The binder, an antibody Fv, covered a largely helical surface of a tetratricopeptide repeat family protein from Orientia tsutsugamushi. This surface combined aromatic and acidic side chains and extended to the target's N-terminus.

Target sequence: MRLGYIQEAIENYDIAIRYRPNYSEAYYNKGFTLAFLGQLQKAIEHFDLAIKYDPNDATAYCNKGYVLSMLKRYSEAIESCNLAIKYNLNCAEAYYRRGIIFEKLGKHQDAIKNYDIAININLILLKIILKKEYH

Starting design: VH: DVQLQESGPGLVKPSQSLSLTCSVTGYSLMVFALWNWIRQFPGNKLEWMGYIFARDVKSYNPSLKNRVSITRDTSKNQFFLKLNSVTAEDTARYYCTRWLGADVYWGQGTLVTVSA VL: DIVMTQSQKFMSTSVGDRVSITCKASQNIDDYLAWYQQKPGQSPKLLIYSASTRNTGVPDRFTGSGSGTDFTLTINNMKSEDLADYFCQQAKTLPLTFGAGTKLELK

Co-folded model of the target and the binder:
Amino acid sequence: MRLGYIQEAIENYDIAIRYRPNYSEAYYNKGFTLAFLGQLQKAIEHFDLAIKYDPNDATAYCNKGYVLSMLKRYSEAIESCNLAIKYNLNCAEAYYRRGIIFEKLGKHQDAIKNYDIAININLILLKIILKKEYH
Amino acid sequence: DVQLQESGPGLVKPSQSLSLTCSVTGYSLMVFALWNWIRQFPGNKLEWMGYIFARDVKSYNPSLKNRVSITRDTSKNQFFLKLNSVTAEDTARYYCTRWLGADVYWGQGTLVTVSA
Amino acid sequence: DIVMTQSQKFMSTSVGDRVSITCKASQNIDDYLAWYQQKPGQSPKLLIYSASTRNTGVPDRFTGSGSGTDFTLTINNMKSEDLADYFCQQAKTLPLTFGAGTKLELK
């Protein structure tokens, strides 16, 4: 679906980046917006720039991992989720995403471990995990 | 399947604040989507109230004259609407929605009546 | 704000008819237009986005056309389940705005 106001948001992030080339949040928001628009490869590039200028941003690593998983680049996706967990041990989303990746690789025991960790951090994820029917 | 469920008081007195919760299941708020509040007045008129996007990017309808606040709690997978200084004109069915490409999900809506 | 005008509040129709619902924007919105269907007691459902692209699961009898300021939703071979309110919505600029709706009724 085309959204004209979202395209304007990208232009504004580009202006912000031109005036502050090390502005990690602008790269993060642009990467997020590109992923929202389905431009997954470009989203990864901008998440990488966000990480370059803020290497401790667990959320940027987590979203990069999700985009890599959408591209079926599972090894890289796991590595990005591992980095998200490194910088926030209580990032339930990163464990949940890593569990999904293990499930797609047929590693069901590893998937269950990751789902259990995510649930222990955030019980709300139990409802999400049960809807995925992880068996 | 993404499910959105609105909750909150069905009756609010004039001059008070309206507070609603959208509980999301089947999809994480941390993922690439645009999370909106939209209301439908008696007579079917629809009004976009605002959205929350990305980490904390927000936009609100200027018609609400800064009375509106949208926030989220990713640990609860919930996002919230607060509308201050309500009047009878704020009586409507309130929907939360998720927009991602052609994937457009609406909650069932919750009726809020503003009455003395 | 961009005003979206649906000049037809009500339309009487019969099963099998071809129905055209119009929507006019107060300024150019290119193809940033969506159409929604709302049945009684239900939430709105996205039918058409980008002026002419059918959403997944939407029957071929629904077609969207137009660009710029003048838009049309056409229902070919109208069926009883198509009796609903139809809303246009622009997605070019904030605030997002909706038409007032068009209600299809049986003759």

The structures and binding outcomes described here were computed, with no experimental measurements behind them. Binder residues are marked HC (heavy chain) or LC (light chain), and unmarked residues belong to the target. Numbering is sequential along each chain. Each step was compared with the baseline, the best design up to that point.

## Step 1: HC 55

Predicted affinity with HC Arg55Asn was severely compromised. In CDR-H2, the arginine had formed salt bridges with Glu25 and Asp57 and lain against Tyr28. The variant could not be placed reliably, plausibly because a short, neutral side chain cannot pair with those acids.

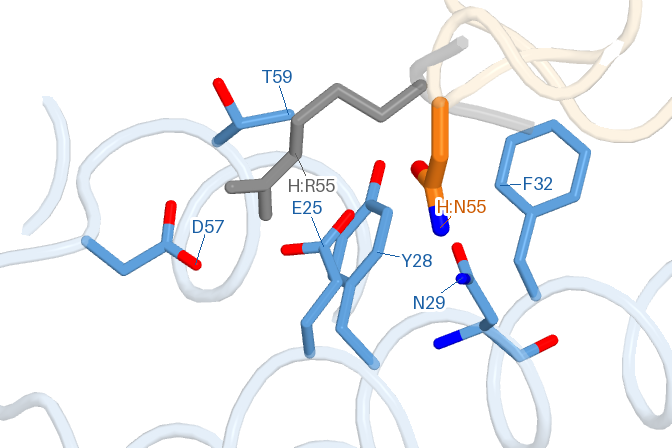
HC Arg55Asn laid onto the earlier pose near Glu25, Tyr28 and Asp57, with the old side chain gray, the new one orange and target residues blue. Dashes in these pictures mark polar contacts in a single prediction; the text goes by what most predictions agree on, which may be fewer bonds.

## Step 2: HC 51

With HC Tyr51Leu in place, the binder was predicted to fall far below the baseline. The CDR-H2 tyrosine had rested against Tyr5. No dependable binding geometry emerged with leucine, suggesting that the ring's reach or flat face mattered.

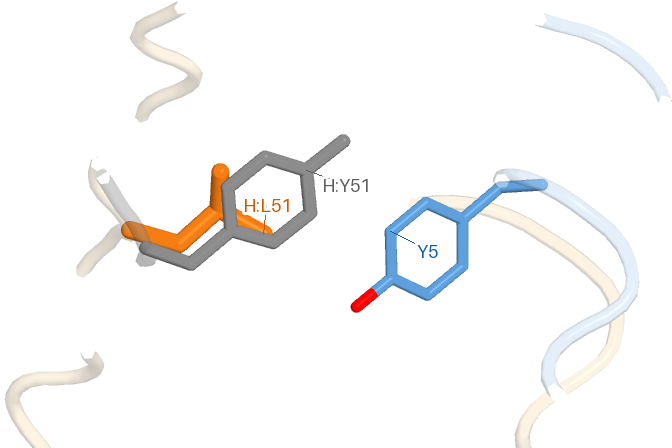
HC Tyr51Leu beside Tyr5.

## Step 3: HC 31

The result for HC Val31Ile was greatly improved predicted binding. In CDR-H1, valine had contacted only Tyr66, whereas isoleucine also reached Cys62, Asn63 and Glu93. The extra carbon probably filled this site better, although neighboring contacts also rearranged and a backbone hydrogen bond from HC Ser75 to Asn122 disappeared. This design became the baseline.

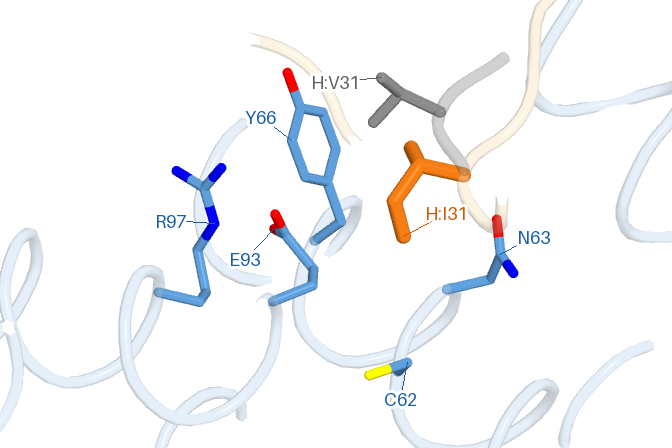
HC Val31Ile among Cys62, Asn63, Tyr66 and Glu93.

## Step 4: HC 31 and 55, LC 31 and 50

For HC Ile31Val, HC Arg55Lys, LC Asp31Lys and LC Ser50Gly together, predicted affinity was severely compromised. The binding mode became uncertain. The set undid the previous gain and put a positive charge where LC Asp31 had formed a salt bridge with Arg2. Either could have hurt, and the cost of lysine at HC 55 was not isolated.

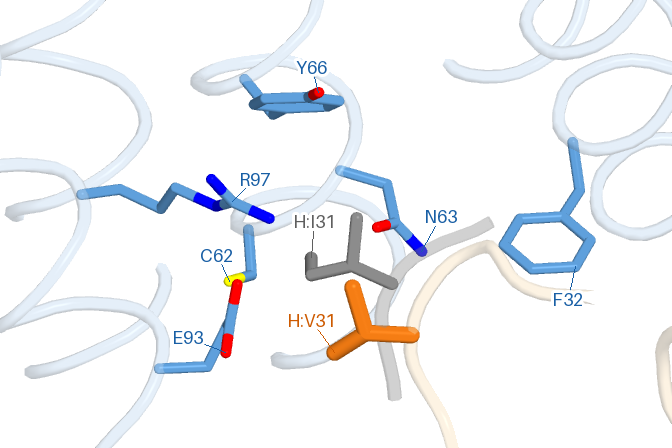
HC Ile31Val near Cys62, Asn63, Tyr66 and Glu93.

## Step 5: LC 50

Carrying LC Ser50Thr, the binder roughly matched the baseline in predicted binding. Both small hydroxyl side chains merely grazed Arg2, so the added methyl group apparently had little to engage. The replacement was not kept.

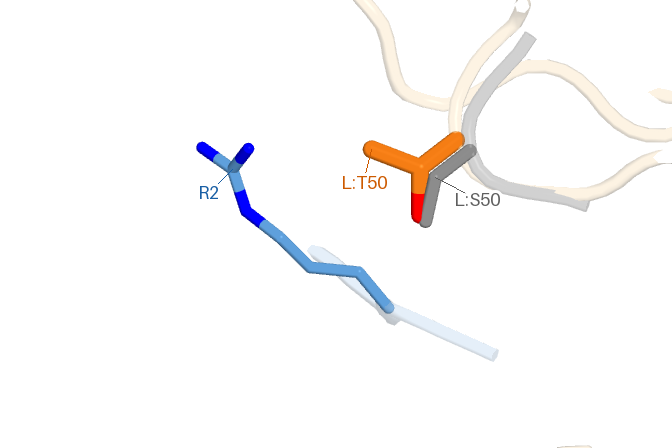
LC Ser50Thr beside Arg2.

## Step 6: HC 53 and 54, LC 92 and 96

Combining HC Phe53Thr, HC Ala54Val, LC Lys92Gln and LC Leu96Met gave much poorer predicted binding. No trustworthy complex was obtained. HC Phe53 had covered Ile6, Phe32, Thr33 and Phe36, HC Ala54 had met Phe32, and both LC residues had engaged Tyr5. Losing the aromatic ring was a plausible cause, but the effects could not be separated.

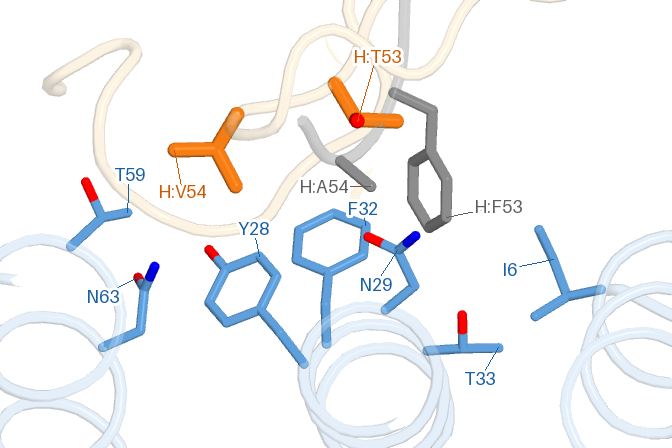
HC Phe53Thr and HC Ala54Val near Ile6, Phe32 and Thr33.

## Step 7: HC 30, 55 and 100, LC 91

Predicted affinity for HC Met30Asn, HC Arg55Asn, HC Leu100Val and LC Ala91Ser together dropped sharply. The binder shifted on the target. HC Asn30 lost methionine's packing against Cys62 and Cys91, and the shorter HC Val100 only brushed Phe36. HC Asn55 hydrogen-bonded to Asn29 and LC Ser91 to the Arg2 backbone, but these bonds apparently could not offset the lost packing and the missing salt bridges to Glu25 and Asp57.

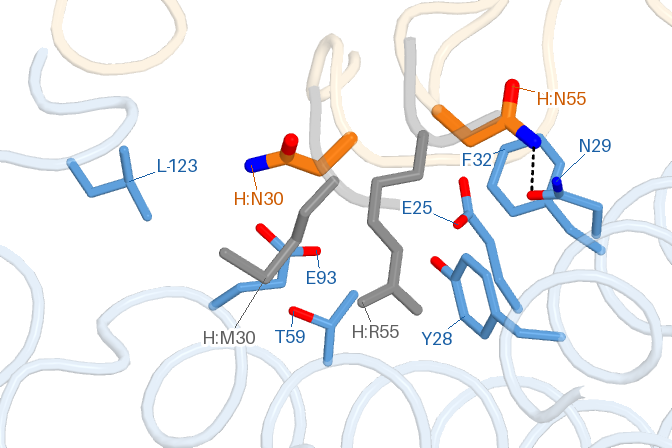
HC Arg55Asn and HC Met30Asn with Glu25, Asn29, Phe32 and Glu93.

## Step 8: HC 33

With HC Ala33Ser, the binder was predicted to underperform the baseline by a wide margin. Both residues made only faint contact with Phe32 and Phe36, which did not explain so large a loss. The hydroxyl may have disturbed CDR-H1, where HC Tyr27, HC Ser28 and HC Met30 lost contacts while HC Phe32 gained others.

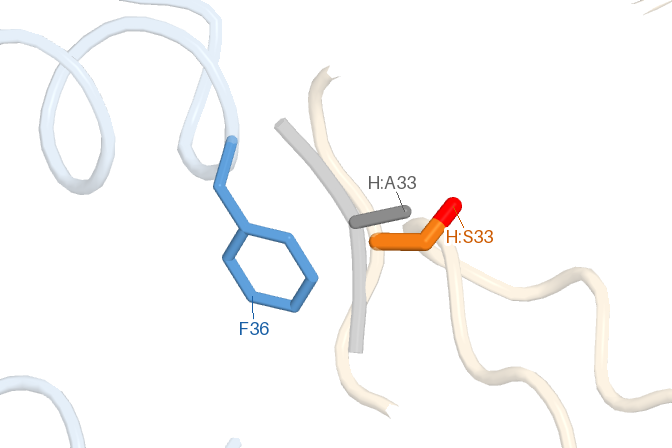
HC Ala33Ser beside Phe36.

## Step 9: HC 53

HC Phe53Ile led to far poorer predicted binding. The variant had no well-defined position on the target. Because isoleucine is also hydrophobic, the patch formed by Ile6, Phe32, Thr33 and Phe36 seemed to need the breadth of an aromatic ring.

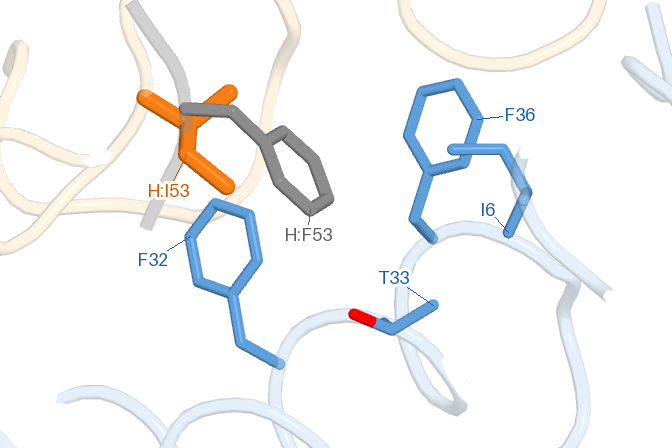
HC Phe53Ile facing Ile6, Phe32, Thr33 and Phe36.

## Step 10: HC 30, 31 and 99, LC 91

With HC Met30Asn, HC Ile31Thr, HC Trp99Glu and LC Ala91Val combined, predicted affinity was compromised. The binder moved, and the polar residues at HC 30 and 31 no longer packed against Cys62. HC Glu99 exchanged tryptophan's contacts with Met1 and Leu3 for a hydrogen bond to Tyr5, which LC Val91 also engaged. Looser CDR-H1 packing may have outweighed these gains.

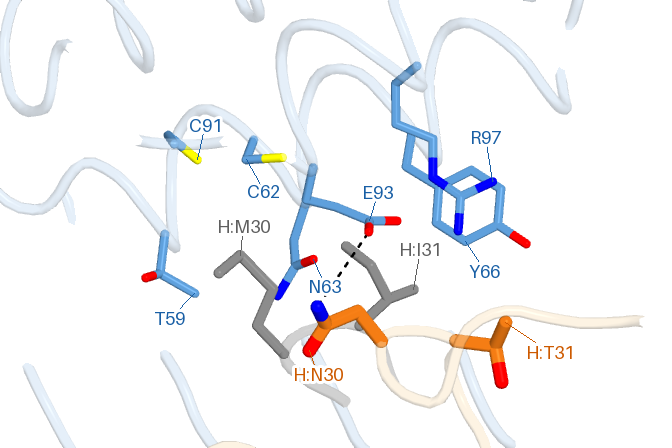
HC Met30Asn and HC Ile31Thr near Cys62, Tyr66, Cys91 and Glu93.

## Step 11: HC 32

Once HC Phe32Ala was introduced, the modelled binder fell well short of the baseline. Alanine still touched the target's Phe32, Ala35 and Phe36, but lost Tyr66, Val67, Met70 and the backbone hydrogen bond to Asn63. The ring had evidently bridged neighboring helices, a span too wide for a methyl group.

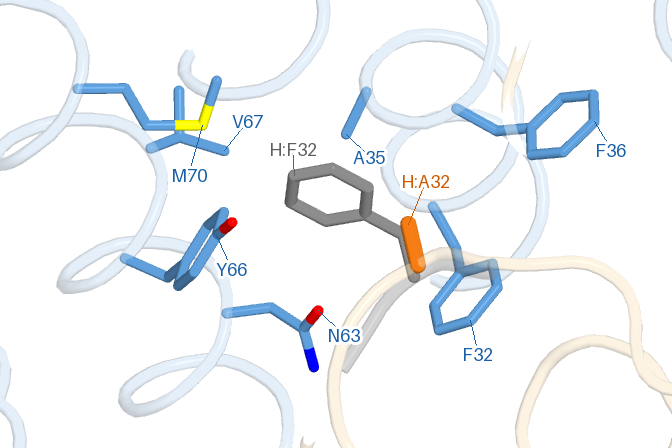
HC Phe32Ala among the target's Phe32, Phe36, Tyr66, Val67 and Met70.

## Step 12: HC 28 and 53, LC 50 and 94

The set HC Ser28Val, HC Phe53Gln, LC Ser50Thr and LC Leu94Phe yielded much poorer predicted binding. Its placement was unresolved. HC Ser28 had contacted Glu93, and LC Leu94 had contacted Tyr5. The LC 50 replacement had been neutral alone, and step 9 made loss of the HC 53 ring a likely contributor, though the other changes may also have hurt.

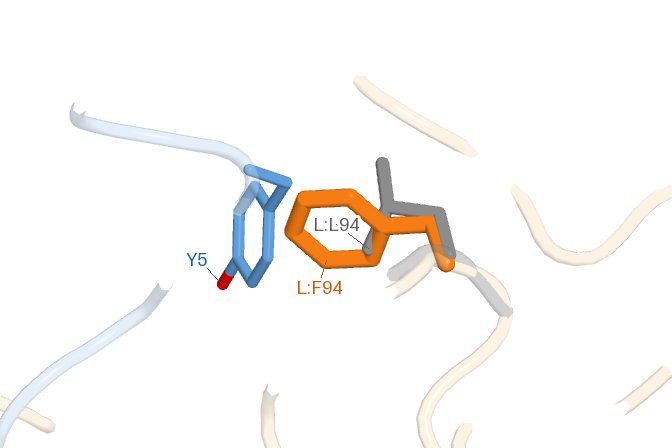
LC Leu94Phe laid onto the earlier pose beside Tyr5.

## Step 13: LC 96

Predicted affinity improved with LC Leu96Pro. Proline kept leucine's contact with Tyr5, while HC Tyr51 gained Ile6. Packing was lost between HC Tyr27 and Tyr66 and between HC Arg55 and Glu25. These contacts did not clearly explain the gain, although proline may have stiffened CDR-L3. This design became the baseline.

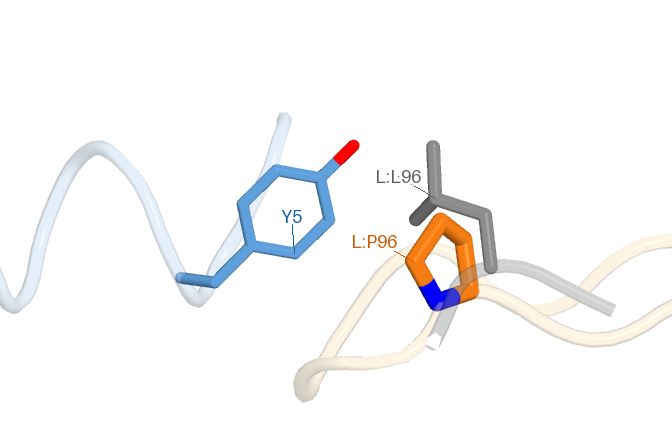
LC Leu96Pro beside Tyr5.

## Step 14: HC 56, 59, 99 and 102

With HC Asp56Gly, HC Ser59Ala, HC Trp99Gln and HC Ala102Asp in place, the binder was predicted to outperform the baseline. HC 56 and 59 made no persistent target contact before or after. In CDR-H3, HC Gln99 touched Met1 and Leu3 more lightly than tryptophan had, while HC Asp102 gained a hydrogen bond to the Met1 backbone. Elsewhere, HC Leu34 packed against Ile6 and HC Arg55 against Glu25. The new bond may have helped, but no replacement was tested alone. All four were kept.

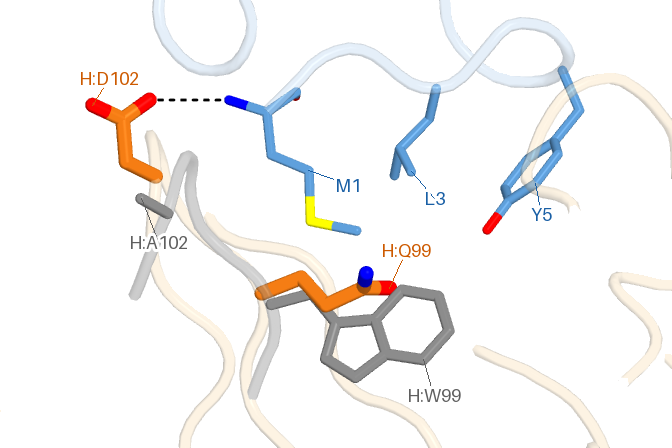
HC Trp99Gln and HC Ala102Asp near Met1, Leu3 and Tyr5.

## The best design and the target's preferences

The best design carried HC Val31Ile, LC Leu96Pro and the four replacements of step 14. Its predicted binding was far better than that of the starting design, and its interface was modelled with confidence.

Final design: VH: DVQLQESGPGLVKPSQSLSLTCSVTGYSLMIFALWNWIRQFPGNKLEWMGYIFARGVKAYNPSLKNRVSITRDTSKNQFFLKLNSVTAEDTARYYCTRQLGDDVYWGQGTLVTVSA VL: DIVMTQSQKFMSTSVGDRVSITCKASQNIDDYLAWYQQKPGQSPKLLIYSASTRNTGVPDRFTGSGSGTDFTLTINNMKSEDLADYFCQQAKTLPPTFGAGTKLELK

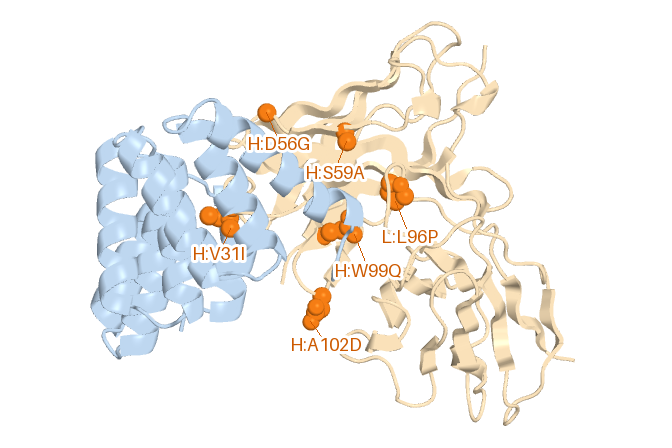
The final complex, with the target pale blue, the binder pale orange and side chains differing from the start shown as orange spheres.

The predictions favored aromatic rings at HC 32, between the helices bearing Phe36 and Tyr66, at HC 53, over Ile6, Phe32 and Phe36, and at HC 51, against Tyr5. They also favored arginine at HC 55 facing Glu25 and Asp57, isoleucine at HC 31 beside Cys62 and Tyr66, and proline at LC 96 against Tyr5.

Support was less direct for methionine at HC 30, leucine at HC 100 and aspartates at LC 31 and HC 102, facing Arg2 and the Met1 backbone respectively, since these positions changed only in combinations. LC 50 accepted serine or threonine. The predictions argued against replacing the key rings with smaller aliphatic side chains, removing the charge at HC 55, or putting serine in place of HC Ala33.